# Editing a nanobody against a SET domain protein

The target is a SET domain protein from Parachlamydiaceae, possibly one domain of a longer chain. The site spans helices rich in aromatic and aliphatic side chains, together with neighboring strands and loops. The binder is a 124-residue nanobody.

Target sequence: MLLVRTVVKPSTIAGMGIFADEDIKKGQAIWRYSPDTCQLITQKQFHAFVNSFHKTEQLIIQYYLTYGYYVAAADGVLILLDNARFFNHSNEPNSGGCPEASGSLGDQCSVALRDIKKGEELTESYQTYDSSVWLESLCQRYGIHHTHD

Starting nanobody: DVQLVESGGGLVQPGGSLRLSCAYSGSISSIVKMDWYRQAPGKERELVAGIISLDPNYADSTNYADSVKGRFTISRDSAKNTVYLQMNSLKPEDTAVYYCNALSVRGLVPSRYWGQGTQVTVSS

In silico complex, binder last:
């Protein structure tokens, strides 16, 4: 769940991005896990989901592969149902893990790693789908690339 | 659940036009695709046109059967919760019952819903 004002617009990193719509101070919470805005999907569930679509519906599969987030601890995909799905990856992100996070999914959050000005793109460092053999195989099949910059 | 009601079918001469409507209601926030299918007597139901709407920040994606490309247009009015099929240059081969279909994705569980159908007859 997003905890700050944001706007979605074209990104210089990839496709659409999420941008700060207010100034954000270092340490301010930006995002936290919520069962209302997040859904964790296992490998088996994701394969069943993909296989339920017709050939003309490949765009739906591509959408979920593009905007899913790999969670290595669960070997699964976190689907973000709000505008947090537009977080782009950066090797030098301005948003990252909460100090109080315990490693469980329910405690996951992101804080500003520095002061962020209104209009800056919000970024995180995600584990890419290429850290999972089964997700990388699906991404290759459907032409989806989650490359680090 | 999603409910679908088709309307606008009827009898029309070859070369004529019809506009079909599909009003959708119920749990509609999870609808990602709306389709028109048709079934002629003694034939299998076939996809005619589809419209995929995944994200308000992206344009809808449309697809058509080869037999109707350039003649039929699918469109969506989200303010009216309605999908349209504009059918131009109608041919006797377009005679069928036309069905609306909705694809809903909730919790990564796809569900498909059907309307009752509306008859289109193209005859002189």
């Amino acid at each position: 769940m997003l905890l700050v004002r944001t706007v979605v617009k074209p990104s210089t990193i990839a496709g659409m991005g999420i941008f700060a719509d207010e100034d954000i101070k270092k340490g301010q919470a930006i995002w936290r896990y919520s069962p209302d805005t997040c859904q964790l999907i296992t490998q088996k569930q994701f394969h069943a989901f993909v296989n339920s679509f017709h050939k003309t519906e490949q765009l739906i599969i591509q959408y979920y592969l593009t905007y899913g987030y790999y969670v290595a601890a669960a070997d699964g995909v976190l689907i973000l149902l709000d505008n947090a799905r537009f977080f782009n990856h950066s090797n030098e992100p301005n948003s990252g893990g909460c100090p109080e996070a315990s490693g469980s999914l329910g405690d996951q959050c992101s804080v500003a790693l520095r002061d962020i000005k209104k209009g800056e793109e919000l970024t995180e460092s995600y584990q890419t789908y290429d850290s999972s053999v089964w997700l990388e195989s699906l991404c290759q099949r459907y032409g989806i690339h989650h490359t680090h910059d | 659940d999603v409910q679908l009601v088709e309307s606008g079918g009827g009898l029309v001469q070859p070369g004529g036009s019809l506009r079909l409507s599909c009003a959708y209601s119920g749990s509609i926030s999870s609808i990602v695709k709306m389709d028109w299918y048709r079934q002629a007597p003694g034939k299998e139901r076939e996809l005619v046109a589809g419209i995929i709407s995944l994200d308000p920040n992206y344009a809808d994606s449309t697809n058509y059967a080869d037999s109707v490309k350039g003649r039929f247009t699918i469109s969506r009015d989200s303010a009216k919760n309605t999908v349209y099929l504009q059918m131009n240059s109608l041919k006797p081969e377009d005679t069928a019952v036309y069905y609306c279909n909705a694809l809903s994705v909730r919790g990564l569980v796809p569900s498909r819903y059907w309307g009752q159908g509306t008859q289109v007859t193209v005859s002189s």

Numbering runs sequentially along each chain rather than by an antibody scheme, and residues belong to the binder unless marked as the target's. Every structure and binding outcome here comes from prediction, not measurement. Each variant is built on and compared with the running best, initially the starting nanobody.

## Y58H/G107F/L108D

In CDR2, Y58 packs against target M16, Y67 and F86 and hydrogen-bonds to that tyrosine. In CDR3, the G107 backbone bonds to target Q39, while L108 rests on target I41, F49 and Y64.

It seems from the prediction that Y58H/G107F/L108D is inconsequential for binding, so the starting design stays. H58 only grazes the target and D108 bonds to target Q39, while F107 covers the leucine's former patch. Gains and losses may cancel.

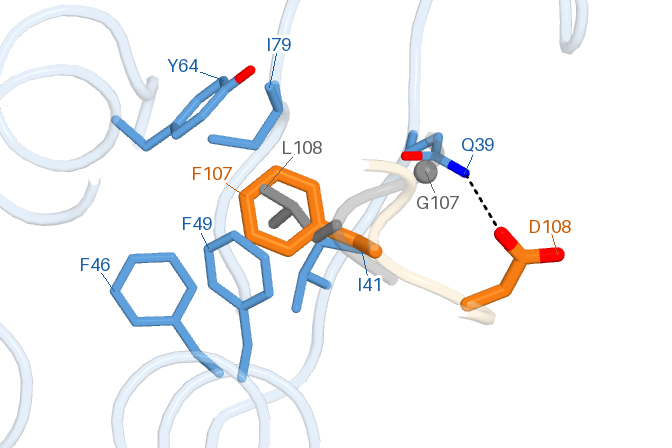
L108D and G107F near target Q39, I41, F49 and Y64, with the old binder laid onto the new pose, old side chains gray, new ones orange and target residues blue. These views use one predicted model apiece and draw its polar contacts as dashes; the text follows the consensus of the predictions, so the two can differ.

## K33M

K33, in CDR1, lies against target E57 and forms a salt bridge with it. Methionine offers similar length without the charge.

Model output for K33M: greatly impaired binding, with no reliable pose. The positive charge probably matters twice, pairing with target E57 and offsetting the binder's nearby D35, which would otherwise repel it.

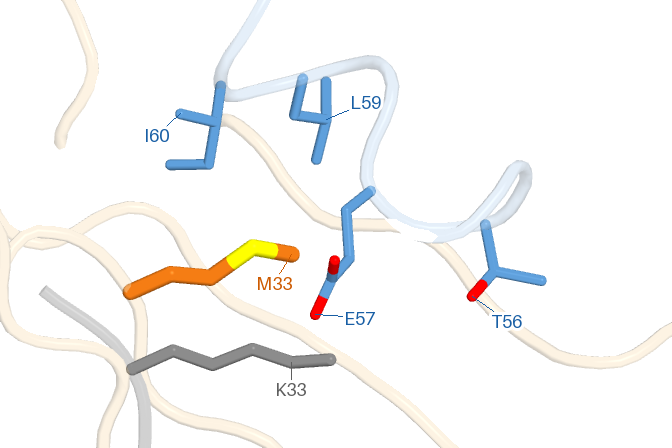
K33M beside target T56, E57, L59 and I60.

## L103F

L103, in CDR3, packs against target F53. The L103F variant is predicted to bind much worse, and the model cannot place it with confidence. Both side chains are hydrophobic, so the rigid ring may simply be too bulky here.

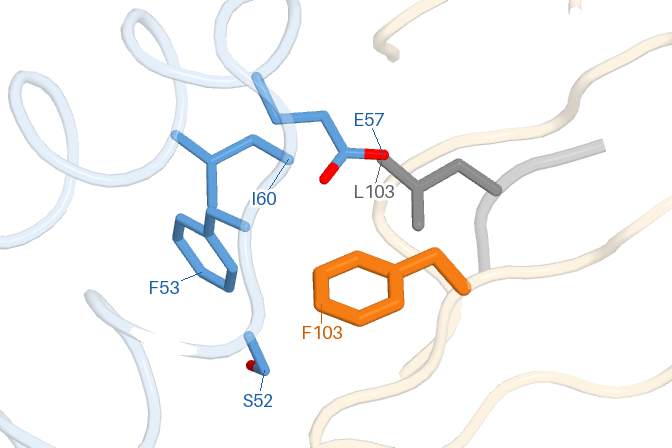
L103F near target S52, F53, E57 and I60.

## D55P/L103Q/P110Y

D55, in CDR2, packs against and hydrogen-bonds to target Y63 and forms a salt bridge with target R85. L103 touches target F53, and P110 in CDR3 touches target F49 and F53.

This variant is one to drop, predicted to bind far worse. No dependable pose emerges. Lost polar bonds, lost hydrophobic contact and moving a proline between loops could each contribute.

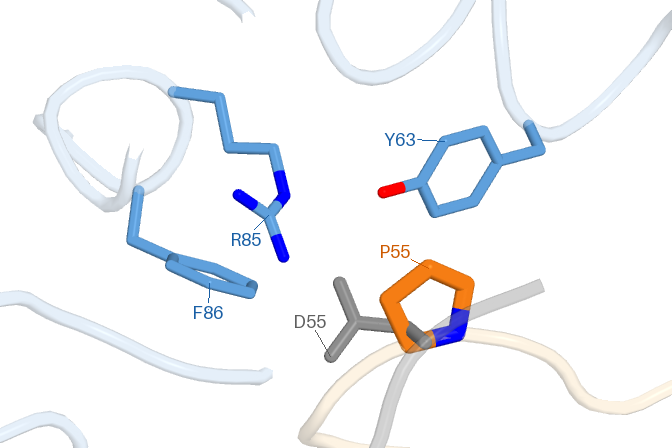
D55P near target Y63, R85 and F86, with the variant laid onto the earlier design's pose.

## I52Q/L54W/Y58I

In CDR2, I52 and L54 both cover target L59 and I60, and L54 also reaches target Y63. Y58 supplies its packing and its bond to target Y67.

These edits together appear strongly unfavorable to predicted binding. Q52 bonds to the backbone of target T56, but neither it nor W54 packs on target I60. I58 cannot hydrogen-bond through its side chain, and P110 loses its packing too. The damage may reflect a poorer fit across the interface, with no single edit isolated.

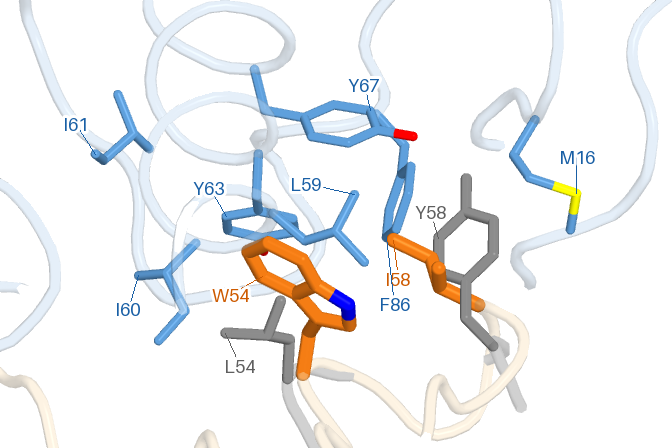
Y58I and L54W among target L59, I60, Y63, Y67 and F86.

## N57F/Y58H/G107F

N57, in CDR2, touches only target V8. Y58 sits by target M16, Y67 and F86, and G107 offers only its backbone bond to target Q39.

Model output for N57F/Y58H/G107F: improved binding, making this the running best. F57 spreads across target V8, M16, N83 and F86. H58 keeps the bond to target Y67, and F107 keeps the backbone bond while adding target L81. K33 gains a bond to target T56, though D55 loses its salt bridge. Added aromatic packing plausibly helps, but the three edits share the credit.

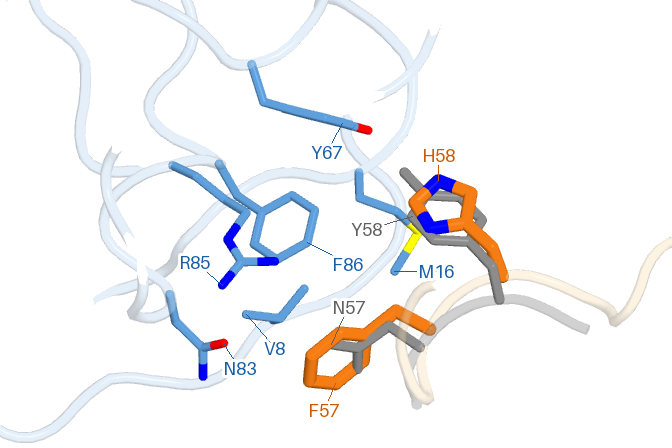
N57F and Y58H beside target V8, M16, Y67, N83 and F86.

## K33A/D55S/F107N

K33 engages target T56 and E57, D55 engages target Y63, and F107 packs on target L81. The K33A/D55S/F107N variant is expected to bind the target worse.

A33 and S55 make only glancing contact, and N107 retains just the backbone bond to target Q39. Losing the lysine's charge is a likely contributor, although K33M alone fared worse, which the contacts do not explain.

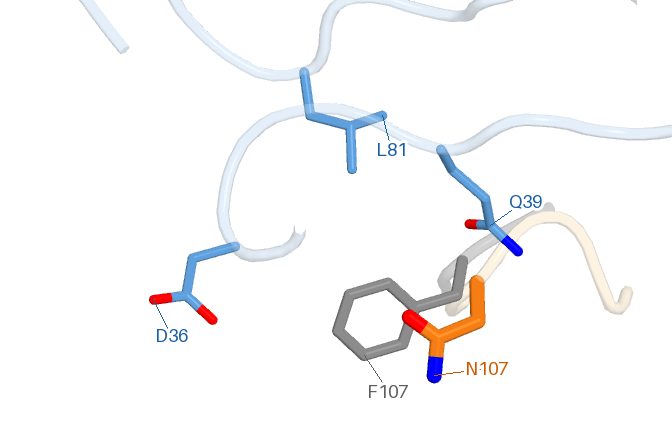
F107N near target D36, Q39 and L81.

## L54I

L54 lies across target L59, I60 and Y63. The L54I variant is dropped, with weaker binding predicted.

Isoleucine no longer reaches target L59, and D55 stops packing on target Y63 despite recovering its salt bridge. Branching closer to the backbone apparently fits this surface less well, even at the same size.

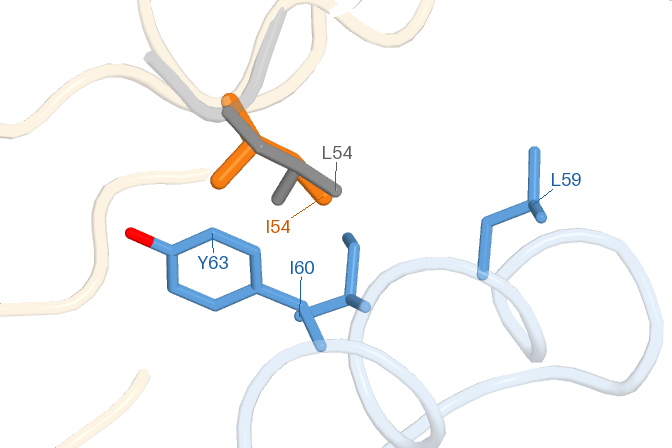
L54I against target L59, I60 and Y63.

## L108D

L108 now rests on target I41, F49, Y64 and I79. In this running best, L108D seems inconsequential for predicted binding and is not kept.

D108 finds no lasting partner, but F107 picks up target I41 and F49. The neighboring ring may be compensating, as in the first variant.

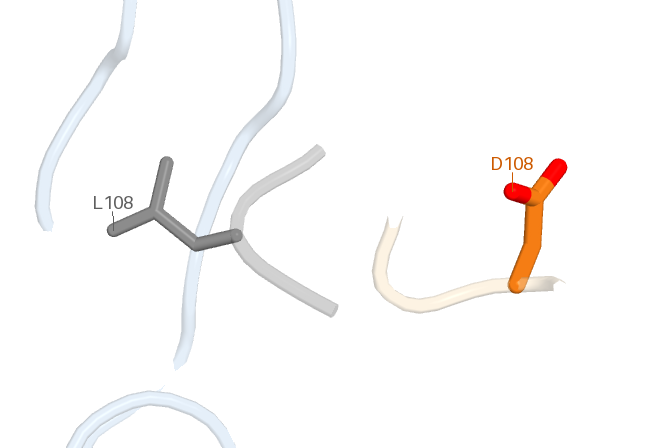
L108D with the old binder laid onto the new pose and no target residue close enough to draw.

## I52L/L54I/F57V

I52 and L54 share target L59 and I60, while F57 spans target V8, M16, N83 and F86. Model output for I52L/L54I/F57V: severely impaired binding.

L52 preserves the old contacts, I54 again misses target L59, and V57 keeps only target F86. The loss exceeds that of L54I alone, plausibly because valine covers so little, though I52L may contribute.

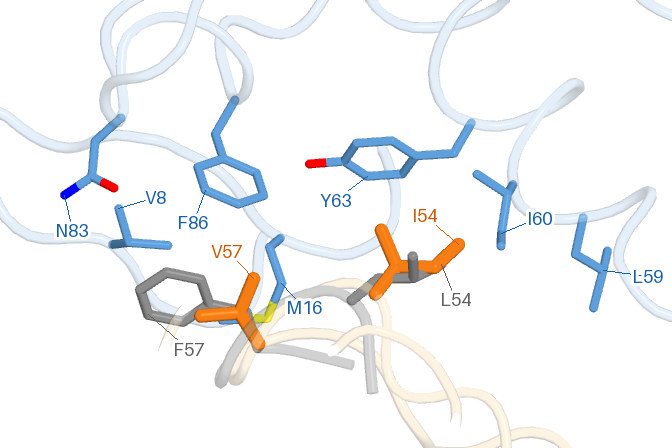
F57V and L54I near target V8, M16, L59, Y63 and F86.

## P110T

P110 touches only target F49 in the running best. The P110T variant is predicted to bind the target better, and it is carried forward.

T110 packs against target F49, S52 and F53 and hydrogen-bonds to the serine, while F57 slips off target M16. Threonine's methyl and hydroxyl groups seem well matched to a spot where aromatic rings border a polar side chain.

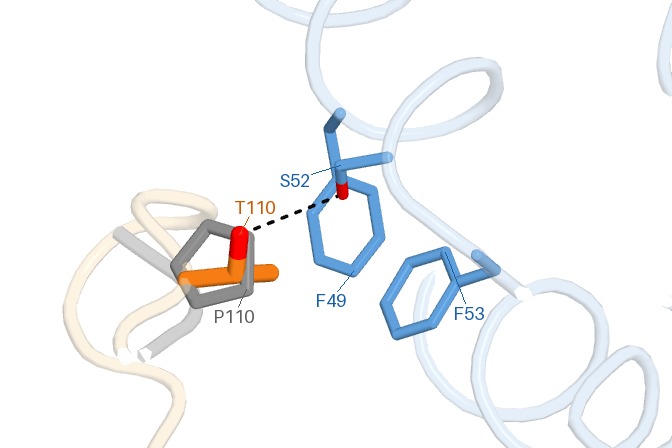
P110T beside target F49, S52 and F53.

## F57K

F57 packs on target V8, N83 and F86. The F57K variant is dropped, as it is expected to bind much more weakly.

K57 merely brushes target V8 and M16, and D55 loses its packing on target Y63. A flexible, charged chain is likely a poor substitute for a ring on this largely nonpolar patch.

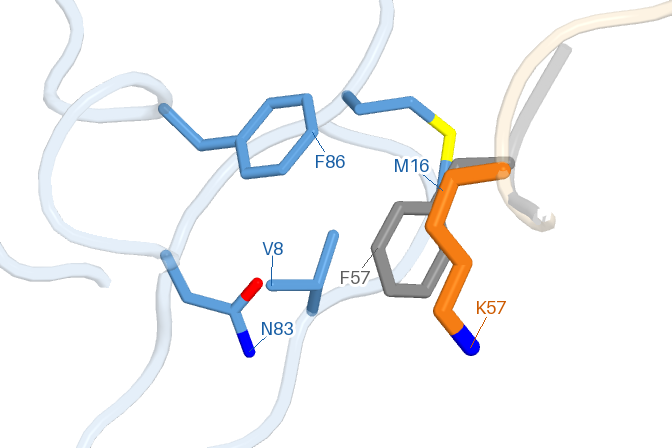
F57K near target V8, M16, N83 and F86.

## L108M

L108 contacts target I41, F46, F49, Y64 and I79. It seems that L108M makes no real difference to predicted binding, so leucine stays.

Methionine touches the same residues, and the F107 backbone bonds to target Q39 again. This looks like an even exchange of hydrophobic side chains.

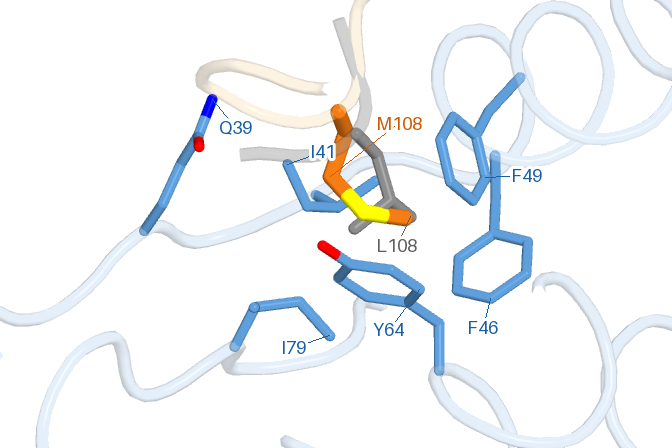
L108M among target I41, F46, F49, Y64 and I79.

## H58Y

H58 packs against and hydrogen-bonds to target Y67, and this edit restores the original tyrosine. Model output for H58Y: impaired binding.

Y58 leaves target Y67 to pack on target M16 and F86 and bond to the methionine's backbone. F57 loses target N83, and F107 loses target L81, though other contacts return. Tyrosine did reach target Y67 in the starting design, so the smaller histidine may fit better specifically beside F57.

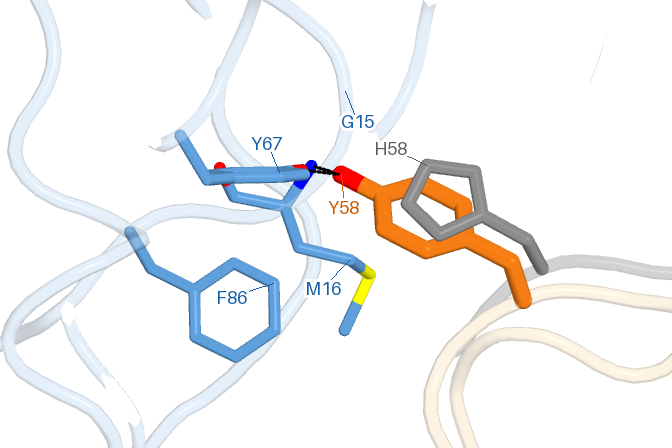
H58Y near target G15, M16, Y67 and F86.

## L108D with T110 present

L108 still lies on target I41, F46, F49, Y64 and I79. This time the L108D variant is predicted to bind better, and it becomes the running best.

D108 packs only on target I41 and F49, with no salt bridge. F57 regains target M16, while T110 loses some packing on target S52. These contacts do not explain the gain. Only P110T distinguishes this from the earlier, neutral L108D variant, suggesting that the two CDR3 positions influence each other.

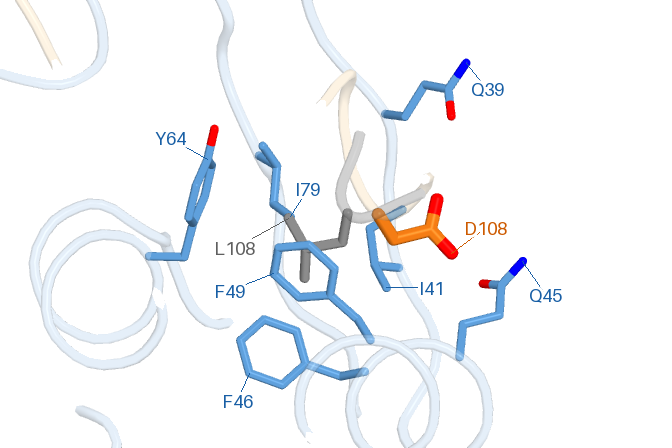
L108D near target Q39, I41, F46, F49 and Y64.

## F107H

F107 now covers target T37, C38, Q39, I79 and L81. The F107H variant is dropped, with far poorer binding predicted.

H107 packs only on target Q39, bonding to it through both backbone and side chain, and neighboring R106 loses target L81. Hydrogen bonds apparently cannot replace broad hydrophobic coverage here, perhaps especially once L108 is gone.

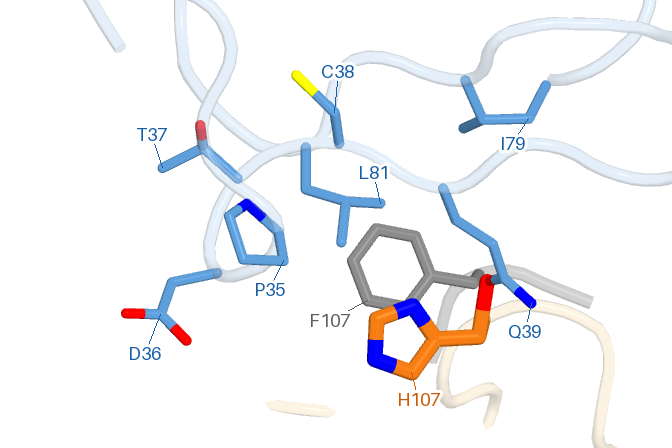
F107H near target T37, C38, Q39, I79 and L81.

## L54E

L54 still packs on target L59, I60 and Y63. L54E appears highly unfavorable to predicted binding, and no trustworthy pose results. A carboxylate on this hydrophobic surface would probably shed water without finding a compensating charge.

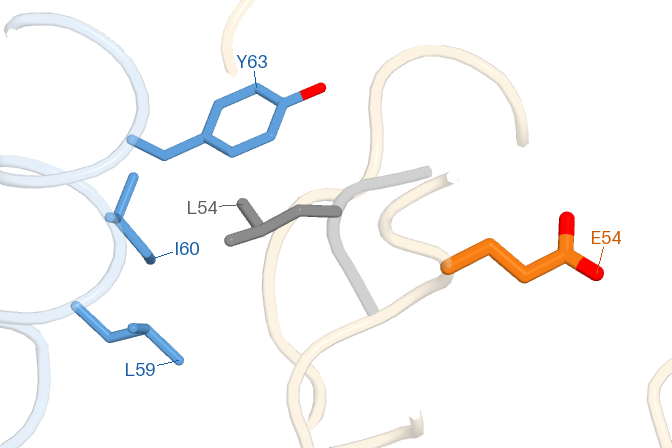
L54E near target L59, I60 and Y63, with the variant laid onto the earlier design's pose.

## What this target wants from a binder

The overall best carries N57F/Y58H/G107F/L108D/P110T. It is predicted to bind far better than the starting nanobody, with a confidently modelled interface.

Final nanobody: DVQLVESGGGLVQPGGSLRLSCAYSGSISSIVKMDWYRQAPGKERELVAGIISLDPFHADSTNYADSVKGRFTISRDSAKNTVYLQMNSLKPEDTAVYYCNALSVRFDVTSRYWGQGTQVTVSS

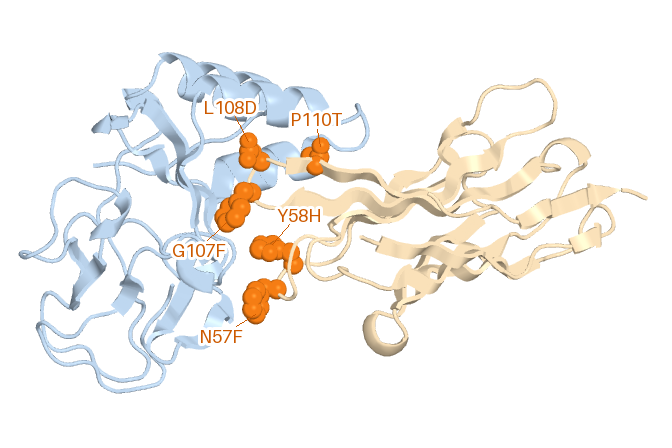
The whole final complex, with the target pale blue, the binder pale orange and side chains that differ from the start as orange spheres.

The predictions favor well-fitted hydrophobic packing supported by a few polar anchors. In CDR1, they favor a positive K33 facing target E57, which also pairs with the unedited R112. In CDR2, they favor leucine at 54 over target L59, I60 and Y63, phenylalanine at 57 over target V8 and F86, and histidine beside it bonding to target Y67. I52 and D55 make consistent contacts but were never changed alone.

In CDR3, they favor leucine at 103 against target F53, phenylalanine at 107 over target I79 and L81, and threonine at 110 bonding to target S52. Position 108 is more permissive, with aspartate ahead only once T110 is present.

They disfavor removing the charge at 33, placing glutamate at 54 or lysine at 57, enlarging 103 to phenylalanine, and trading the phenylalanine at 107 for histidine. Even isoleucine for leucine at 54 costs predicted binding, so shape deserves as much attention as hydrophobicity.